Side-chain replacements in a nanobody designed against an archaeal acylphosphatase

The target was the acylphosphatase of a Candidatus Woesearchaeota archaeon, with the sequence: MKTEKTVKILVKGKVQGVFFRANVRKKALELGLVGYAKNLENGDVEVVAQGGGAAILALEDFIRSSPGASAVEEMSRMEHAGAFSSFDAY

The starting nanobody, numbered sequentially rather than by an antibody scheme, was: QVQLQESGGGLVQAGGSLRLSCAASGNPRANGVLGWYRQAPGKEREFVAAILPKDDTDYADSVKGRFTISRDNAKNTVYLQMNSLKPEDTAVYYCASVADDYWGQGTQVTVSS

Computed backbone of the complex, before any changes:
């Protein structure tokens, strides 16, 4: 059964300038997700992930673990829409 | 269609151990990412552990050092060895084919104090 979902995750904390987007992209690709991780002007990172629910849950846990030198303080998730063919970092 | 069957759940005292099994059958997909997830009453389902191609493993922080995921490719079976169990580990544990987003029916793990 195919159950594709798209979520947007807003990530707050020490998440820019610490390779956070690159770590998220690498993990997302390992999980078979498409979407992007994008630095926002306010210092947050916007992560959009599209794929299976199991893969999205694994990515969210990875982000919550503060990968690398990052320090994730808050995450919020919302339903999102879009069409993606890769996982990019901006 | 991939079929996943969990087993090995049960009641255990805090500090104890359990080993969960997830047998995969049917038409499995080639990418081979299998994972364990859990859901406690009143909580959202959460990631526990995954085994990736080349047997790389990922763990949630709350289980690192206590749980070990492993795979027996000859049997198409993934295991979750759970040691030093805590009451907070009480949940229904689900096996999932991460790439296909297909889930087993779950097995109950109850850790009493």
């Amino acid at each position: 059964m195919k159950t594709e979902k798209t979520v947007k995750i807003l990530v707050k904390g020490k998440v820019q300038g610490v390779f956070f987007r690159a770590n998220v992209r690498k993990k997302a690709l390992e999980l078979g997700l498409v979407g992007y991780a994008k630095n926002l002007e306010n210092g947050d990172v916007e992560v959009v992930a599209q794929g299976g629910g199991a893969a999205i849950l694994a990515l969210e846990d990875f982000i919550r673990s503060s990968p690398g030198a990052s320090a994730v303080e808050e995450m919020s998730r919302m339903e999102h829409a879009g069409a993606f063919s890769s996982f990019d970092a901006y | 269609q991939v079929q996943l069957q969990e087993s090995g759940g049960g009641l255990v005292q805090a500090g104890g151990s359990l080993r969960l099994s997830c047998a995969a059958s049917g038409n499995p997909r080639a990418n081979g990412v299998l994972g364990w997830y859990r859901q406690a009453p009143g909580k959202e389902r959460e990631f526990v552990a995954a085994i990736l191609p080349k047997d790389d493993t990922d763990y949630a922080d709350s289980v690192k050092g206590r749980f070990t995921i492993s795979r027996d490719n000859a049997k198409n079976t993934v295991y979750l060895q759970m040691n030093s169990l805590k009451p907070e580990d009480t949940a229904v544990y689900y096996c999932a084919s991460v790439a296909d987003d297909y889930w087993g029916q779950g097995t109950q793990v109850t850790v009493s104090s």

Every structure described here was predicted, and every verdict on binding was computed from those models rather than measured.

The first mutant combined V33I, D58P and A96G. In the starting nanobody, Val33 in CDR1 grazed the target's Glu30, Asp58 in CDR2 formed a salt bridge with its Lys27, and Ala96 in CDR3 lay just within reach of its Ala54. The mutant came out far behind in the prediction, and the starting design remained the incumbent. No reliable binding pose emerged. Proline cannot form the salt bridge and constrains the backbone, while glycine loosens it, but the three replacements could not be judged separately.

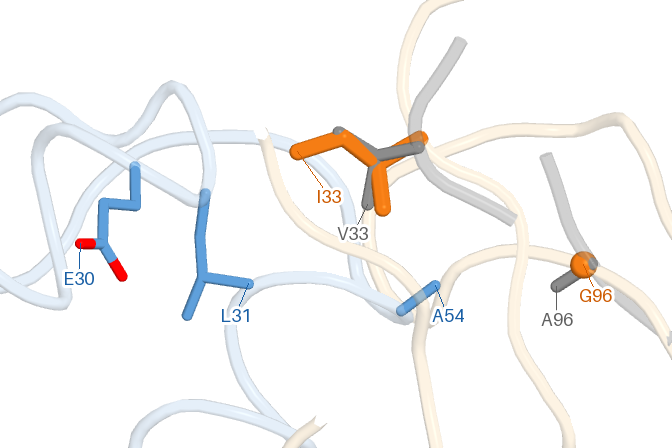
V33I and A96G overlaid on the incumbent's pose near target Glu30, Leu31 and Ala54, with old side chains gray, new ones orange and target residues blue. Here and below, any dashes link polar atoms that lie close in one sampled model; the text goes by what most predictions agree on, which may be fewer bonds.

The next mutant paired L52I with D101N. Leu52 in CDR2 had only brushed the target's Lys27 and Glu30, whereas Asp101 in CDR3 rested against the target's Gly52 and hydrogen-bonded to the backbone of Gly53 and Ala54. The calculation strongly disfavored the pair, which was discarded. The nanobody could not be placed with confidence. Target Gly53 and Ala54 begin a helix, where exposed backbone amides generally welcome a negative charge, so neutral asparagine may have been a poor substitute, although the isoleucine could also have contributed.

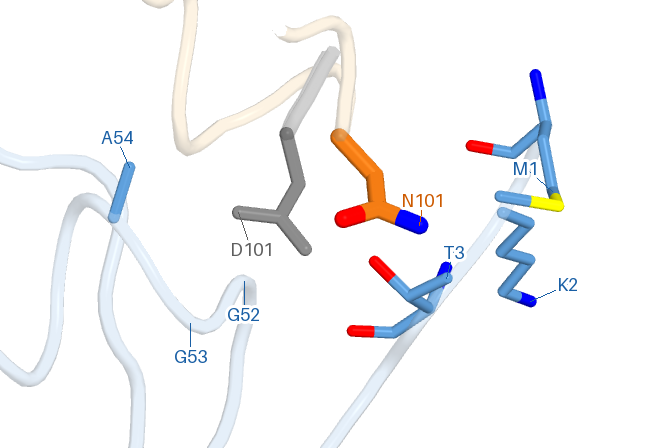
D101N overlaid on the incumbent's pose, with target Gly52, Gly53 and Ala54.

L52F and V98F introduced two aromatic rings. One replaced the lightly engaged Leu52, and the other replaced Val98 in CDR3, which lay against the target's Ala54 and Ala55. This mutant was predicted to bind far more weakly and was not kept. Its pose was too uncertain to interpret. Alanines leave a partner close to the helix backbone, so a ring at position 98 may have lacked room, though neither replacement was isolated here.

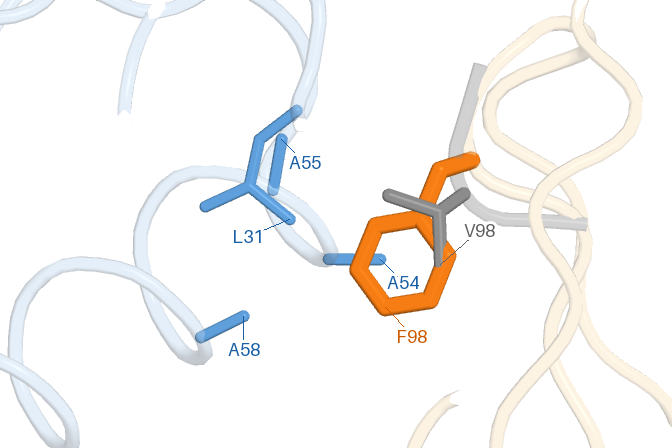
V98F overlaid on the incumbent's pose, near target Leu31, Ala54 and Ala55.

Another mutant carried L52I, V98L and D101T, altering the slight contact of Leu52 with the target's Lys27 and Glu30, the packing of Val98 on its two alanines, and the backbone hydrogen bonds of Asp101. It ranked far worse than the incumbent, which stayed in place. Again there was no dependable model of the complex. Threonine is shorter than aspartate and uncharged, making the loss of the carboxylate a plausible cause, but the altered branching at positions 52 and 98 may have mattered too.

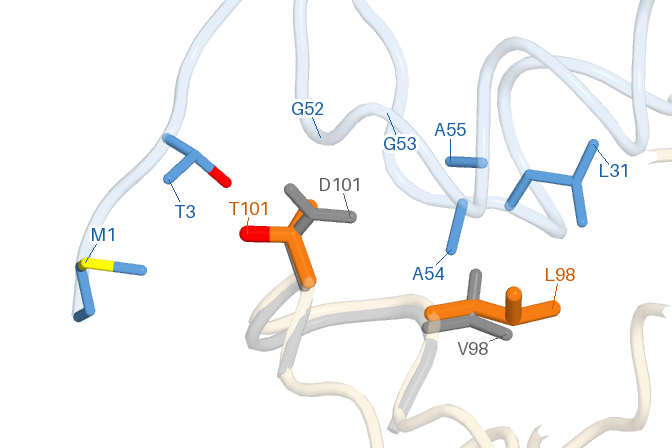
V98L and D101T overlaid on the incumbent's pose, with target Leu31 and Gly52 to Ala55.

D101Y was then made alone, removing the aspartate that met the target's main chain from Gly52 to Ala54. The mutant was expected to be a much weaker binder and was set aside. It yielded no trustworthy pose, and this time a single position was responsible. A bulky, neutral tyrosine probably could not reproduce the close approach of a small carboxylate to the end of the helix.

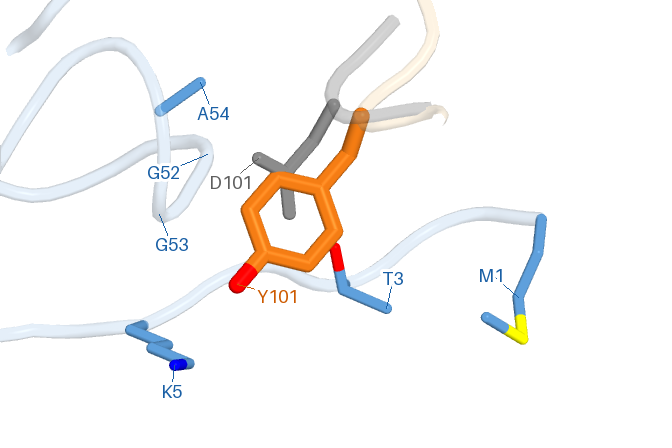
D101Y overlaid on the incumbent's pose, beside target Thr3, Gly52, Gly53 and Ala54.

The following mutant made two replacements in CDR2, D56K and Y59Q. Asp56 had no persistent contact with the target, and Tyr59 only skimmed the target's Asp61. The pair came out far ahead in the prediction and became the incumbent. Lys56 formed a salt bridge with the target's Glu30, despite also lying near the positive charge of its Lys27, while Gln59 made no lasting contact. The charge reversal was the more visible explanation, since it gave an exposed acid a complementary partner, but a contribution from Y59Q could not be excluded.

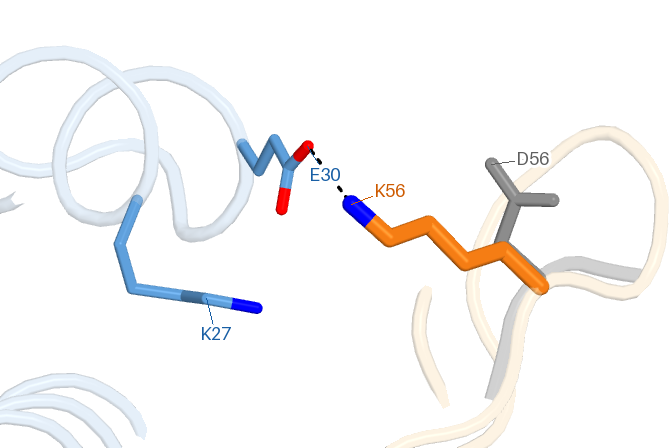
D56K with target Lys27 and Glu30.

On this background, L52F was tested alone, enlarging the leucine that lay at the margin of the target's Lys27 and Glu30. The mutant was predicted to bind more tightly and took over as the incumbent. Phe52 packed against the target's Glu30 and Leu31, and the nanobody's Asp58 no longer sat close to the like charge of Glu30. The broad ring probably covered nonpolar surface that leucine had hardly reached. In hindsight, this cast suspicion on V98F in the earlier double mutant, although the backgrounds differed.

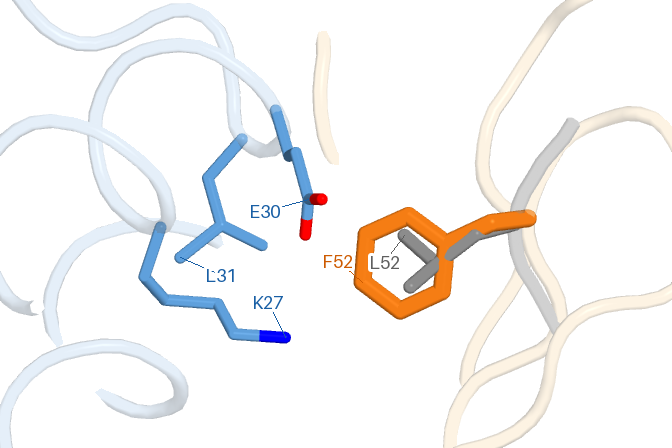
L52F with target Lys27, Glu30 and Leu31.

F52L, V98I and D100G were tried together. Phe52 had been lying on the target's Glu30 and Leu31, Val98 on its Ala54 and Ala55, and Asp100 in CDR3 had made glancing contact with its Lys2. The combination ranked worse and was dropped. Ile98 kept the contacts with both alanines and Gly100 still grazed Lys2, but Leu52 made only faint contact with Lys27, Glu30 and Leu31. Loss of the aromatic packing was the likeliest reason, in agreement with the preceding single replacement.

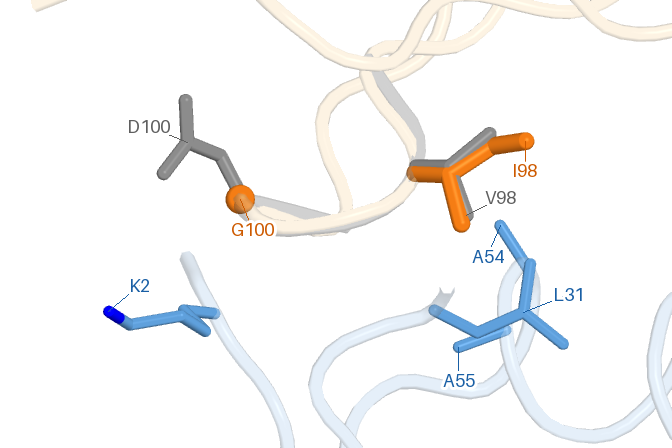
V98I and D100G with target Lys2, Leu31, Ala54 and Ala55.

A further mutant combined D58Y, V98T and D101M. These affected, respectively, the salt bridge to the target's Lys27, the packing on its Ala54 and Ala55, and the hydrogen bonds to its Gly53 and Ala54. The calculation heavily disfavored the mutant, and the incumbent was retained. No convincing arrangement of the two proteins was found. Methionine cannot mimic a carboxylate, and D101Y had already shown the sensitivity of that position, so the result said little about the other two replacements.

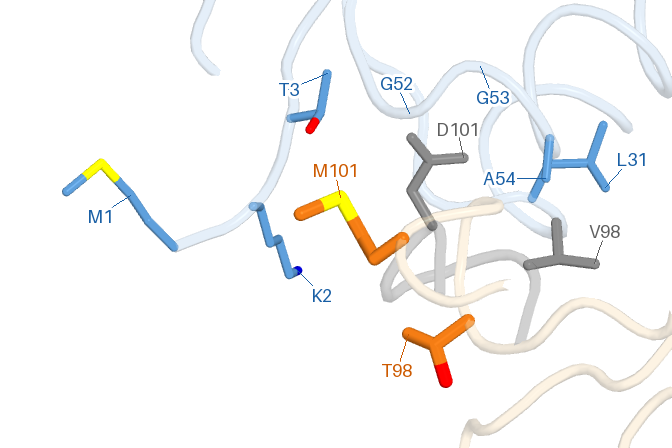
D101M and V98T overlaid on the incumbent's pose, near target Leu31, Gly52, Gly53 and Ala54.

P28I and D100K changed Pro28 in CDR1, which had no regular contact with the target, and Asp100, which just reached the target's Lys2. The mutant came out about level in the prediction, leaving the incumbent unchanged. Neither new side chain engaged the target consistently. Elsewhere, the nanobody's Trp103 gained packing on the target's Leu57, while Asp58 again approached the like charge of Glu30. Tolerance of even a charge reversal suggested that the aspartate at position 100 contributed little.

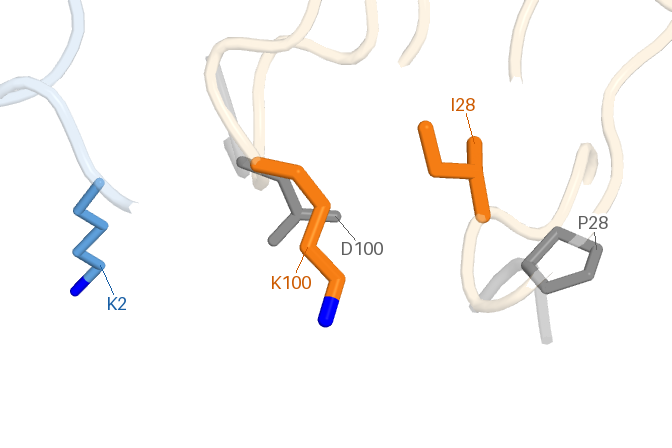
D100K and P28I, with target Lys2.

V98I was next examined alone, adding one carbon to the valine that sat on the target's Ala54 and Ala55. It ranked about the same as the incumbent and was not adopted. Ile98 preserved both contacts and extended to the target's Leu31, while the nanobody's Asp58 lay near the target's Glu30. The site evidently accommodated a slightly larger β-branched side chain, but the added contact brought no clear advantage.

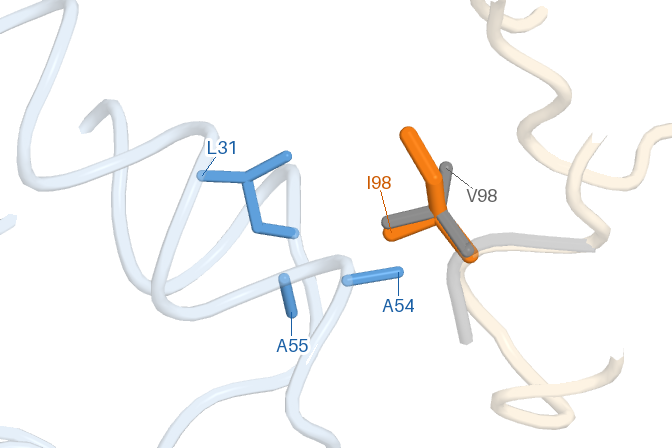
V98I with target Leu31, Ala54 and Ala55.

Another set comprised T57A, D58F and A99I. Thr57 in CDR2 had no stable contact, Asp58 was paired with the target's Lys27, and Ala99 in CDR3 lightly touched the target's Leu31. Predicted binding was essentially unchanged, so the incumbent stood. Ala57 remained uninvolved, Phe58 gave up the salt bridge and settled against the target's Phe62, and Ile99 brushed Glu30, Leu31 and Gly32. The salt bridge was therefore dispensable in this combination, perhaps because aromatic packing compensated for it.

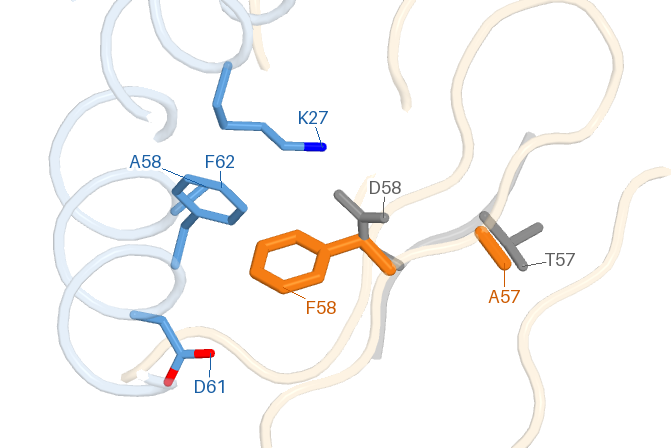
D58F and T57A with target Lys27, Ala58, Asp61 and Phe62.

F52Y and D100N added a hydroxyl to the ring resting on the target's Glu30 and Leu31, and neutralized the aspartate at the edge of its Lys2. The calculation neither favored nor disfavored the pair, and it was not carried forward. Tyr52 retained the packing and added a hydrogen bond to the target's Lys27, while Asn100 had no sustained contact. An exposed hydrogen bond competes with water and often adds little, so the shared ring was probably what mattered.

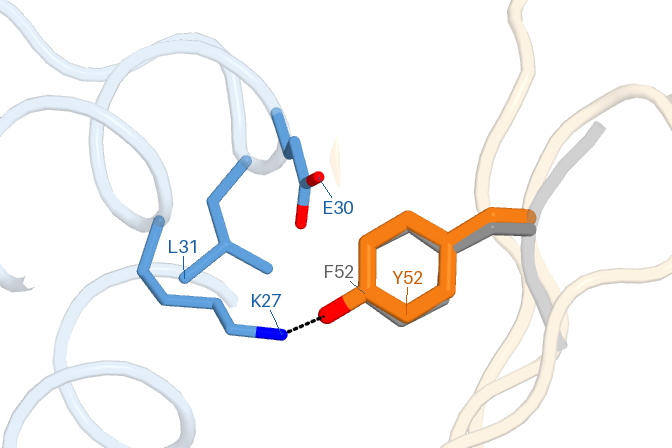
F52Y with target Lys27, Glu30 and Leu31.

V33L lengthened the CDR1 valine that had only just touched the target's Glu30. The mutant was expected to bind about as well as the incumbent, which was kept. Leu33 packed on the target's Leu31. Since the nanobody's Phe52 already lay against that leucine, a second nonpolar contact may have had little to add.

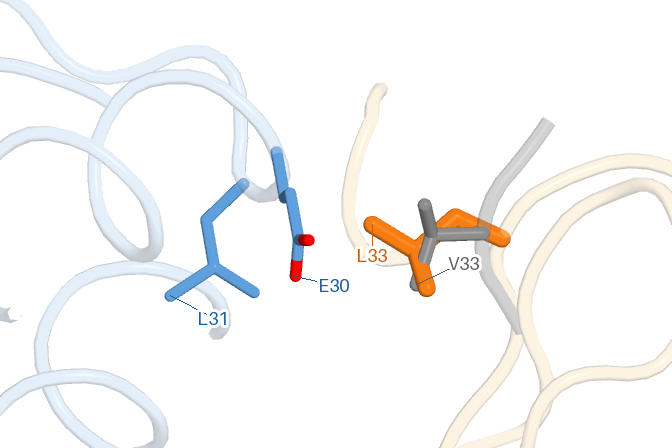
V33L with target Glu30 and Leu31.

D101F placed a phenylalanine where the aspartate had lain against the target's Gly52 and bonded to the backbone of Gly53 and Ala54. The mutant fell far behind in the prediction and was rejected. It could not be assigned a reliable pose, despite the earlier gains in CDR2. All five replacements at this position, whether small or large, polar or nonpolar, had now appeared in much lower-ranking mutants. Only tyrosine and phenylalanine were tested alone, but the pattern suggested a need for both the charge and the compact shape of aspartate.

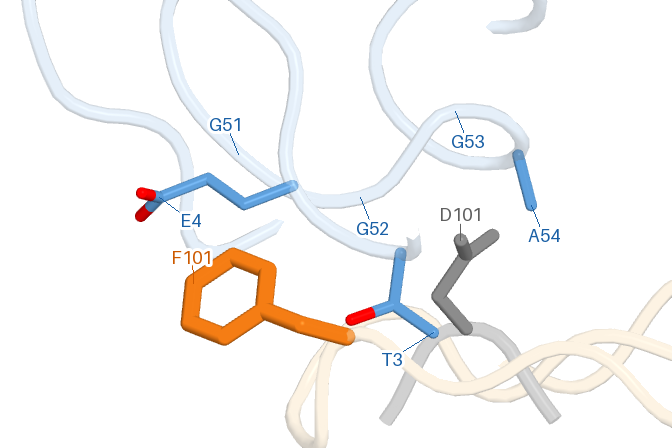
D101F overlaid on the incumbent's pose, near target Thr3 and Gly51 to Ala54.

F52D substituted a small acid for the ring that covered the target's Glu30 and Leu31. It was predicted to bind much more weakly, and Phe52 was retained. The modelled complex was too uncertain for contacts to be read. Aspartate would both remove the nonpolar packing and bring a negative charge near Glu30, which could explain why it fared so much worse than leucine had.

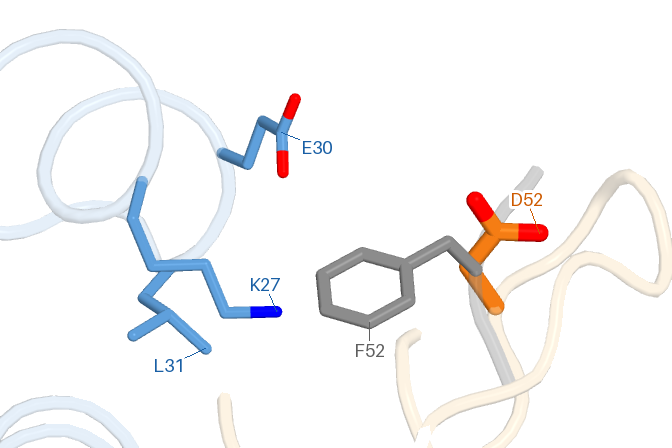
F52D overlaid on the incumbent's pose, with target Lys27, Glu30 and Leu31.

V98I, A99K and D100K altered three consecutive CDR3 residues. Val98 had packed on the target's Ala54 and Ala55, while Ala99 and Asp100 had only grazed its Leu31 and Lys2, respectively. The mutant was favored by the calculation and became the incumbent. Ile98 stayed on the two alanines, Lys99 packed against the target's Leu31 and Gly32, and Lys100 made no consistent contact. Lysine's long aliphatic stem may have reached surface that alanine could not. Because V98I alone and D100K with P28I had made little difference, A99K was the likeliest source of the gain, but it was never isolated and the three may have acted together.

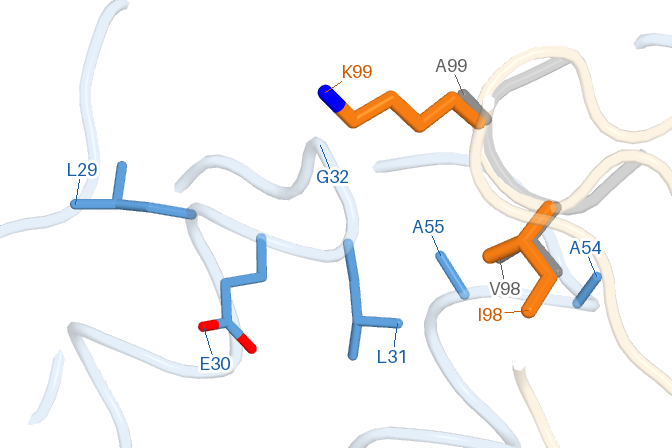
V98I and A99K with target Leu31, Gly32, Ala54 and Ala55.

This mutant was the best design overall. It carried L52F, D56K, Y59Q, V98I, A99K and D100K, had a confidently modelled interface, and ranked far better than the starting nanobody. Its sequence was: QVQLQESGGGLVQAGGSLRLSCAASGNPRANGVLGWYRQAPGKEREFVAAIFPKDKTDQADSVKGRFTISRDNAKNTVYLQMNSLKPEDTAVYYCASIKKDYWGQGTQVTVSS

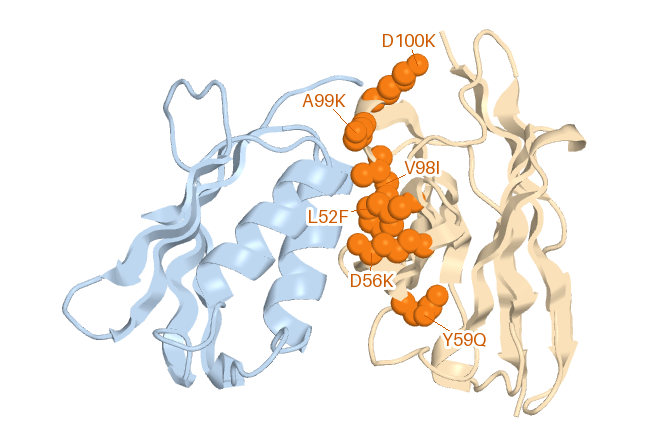
The final complex, with the target pale blue, the nanobody pale orange and the side chains that differ from the start as orange spheres.

Taken together, the predictions favored a binder that met the target's backbone at Gly53 and Ala54 with an aspartate at position 101, and covered the adjoining Ala54 and Ala55 with valine or isoleucine at position 98. Around these lay nanobody residues that were never varied: Tyr37 hydrogen-bonded to the backbone of target Ala54 and packed on Ala54 and Leu57, Phe47 lay on Ala58 and Asp61, Trp103 on Ala54, and Tyr102 on Met1.

At the target's Glu30 and Leu31, the calculation preferred an aromatic ring at binder position 52. Designs that ranked better also had a lysine at 56 to pair with Glu30 and a lysine at 99 to lie along Leu31 and Gly32, though both arrived with other replacements. Binder position 58 could offer either an acid to the target's Lys27 or, in one combination, a ring to its Phe62, and position 100 was permissive. The predictions argued most clearly against replacing Asp101 or putting an acid at position 52, and more tentatively against a bulky ring at position 98.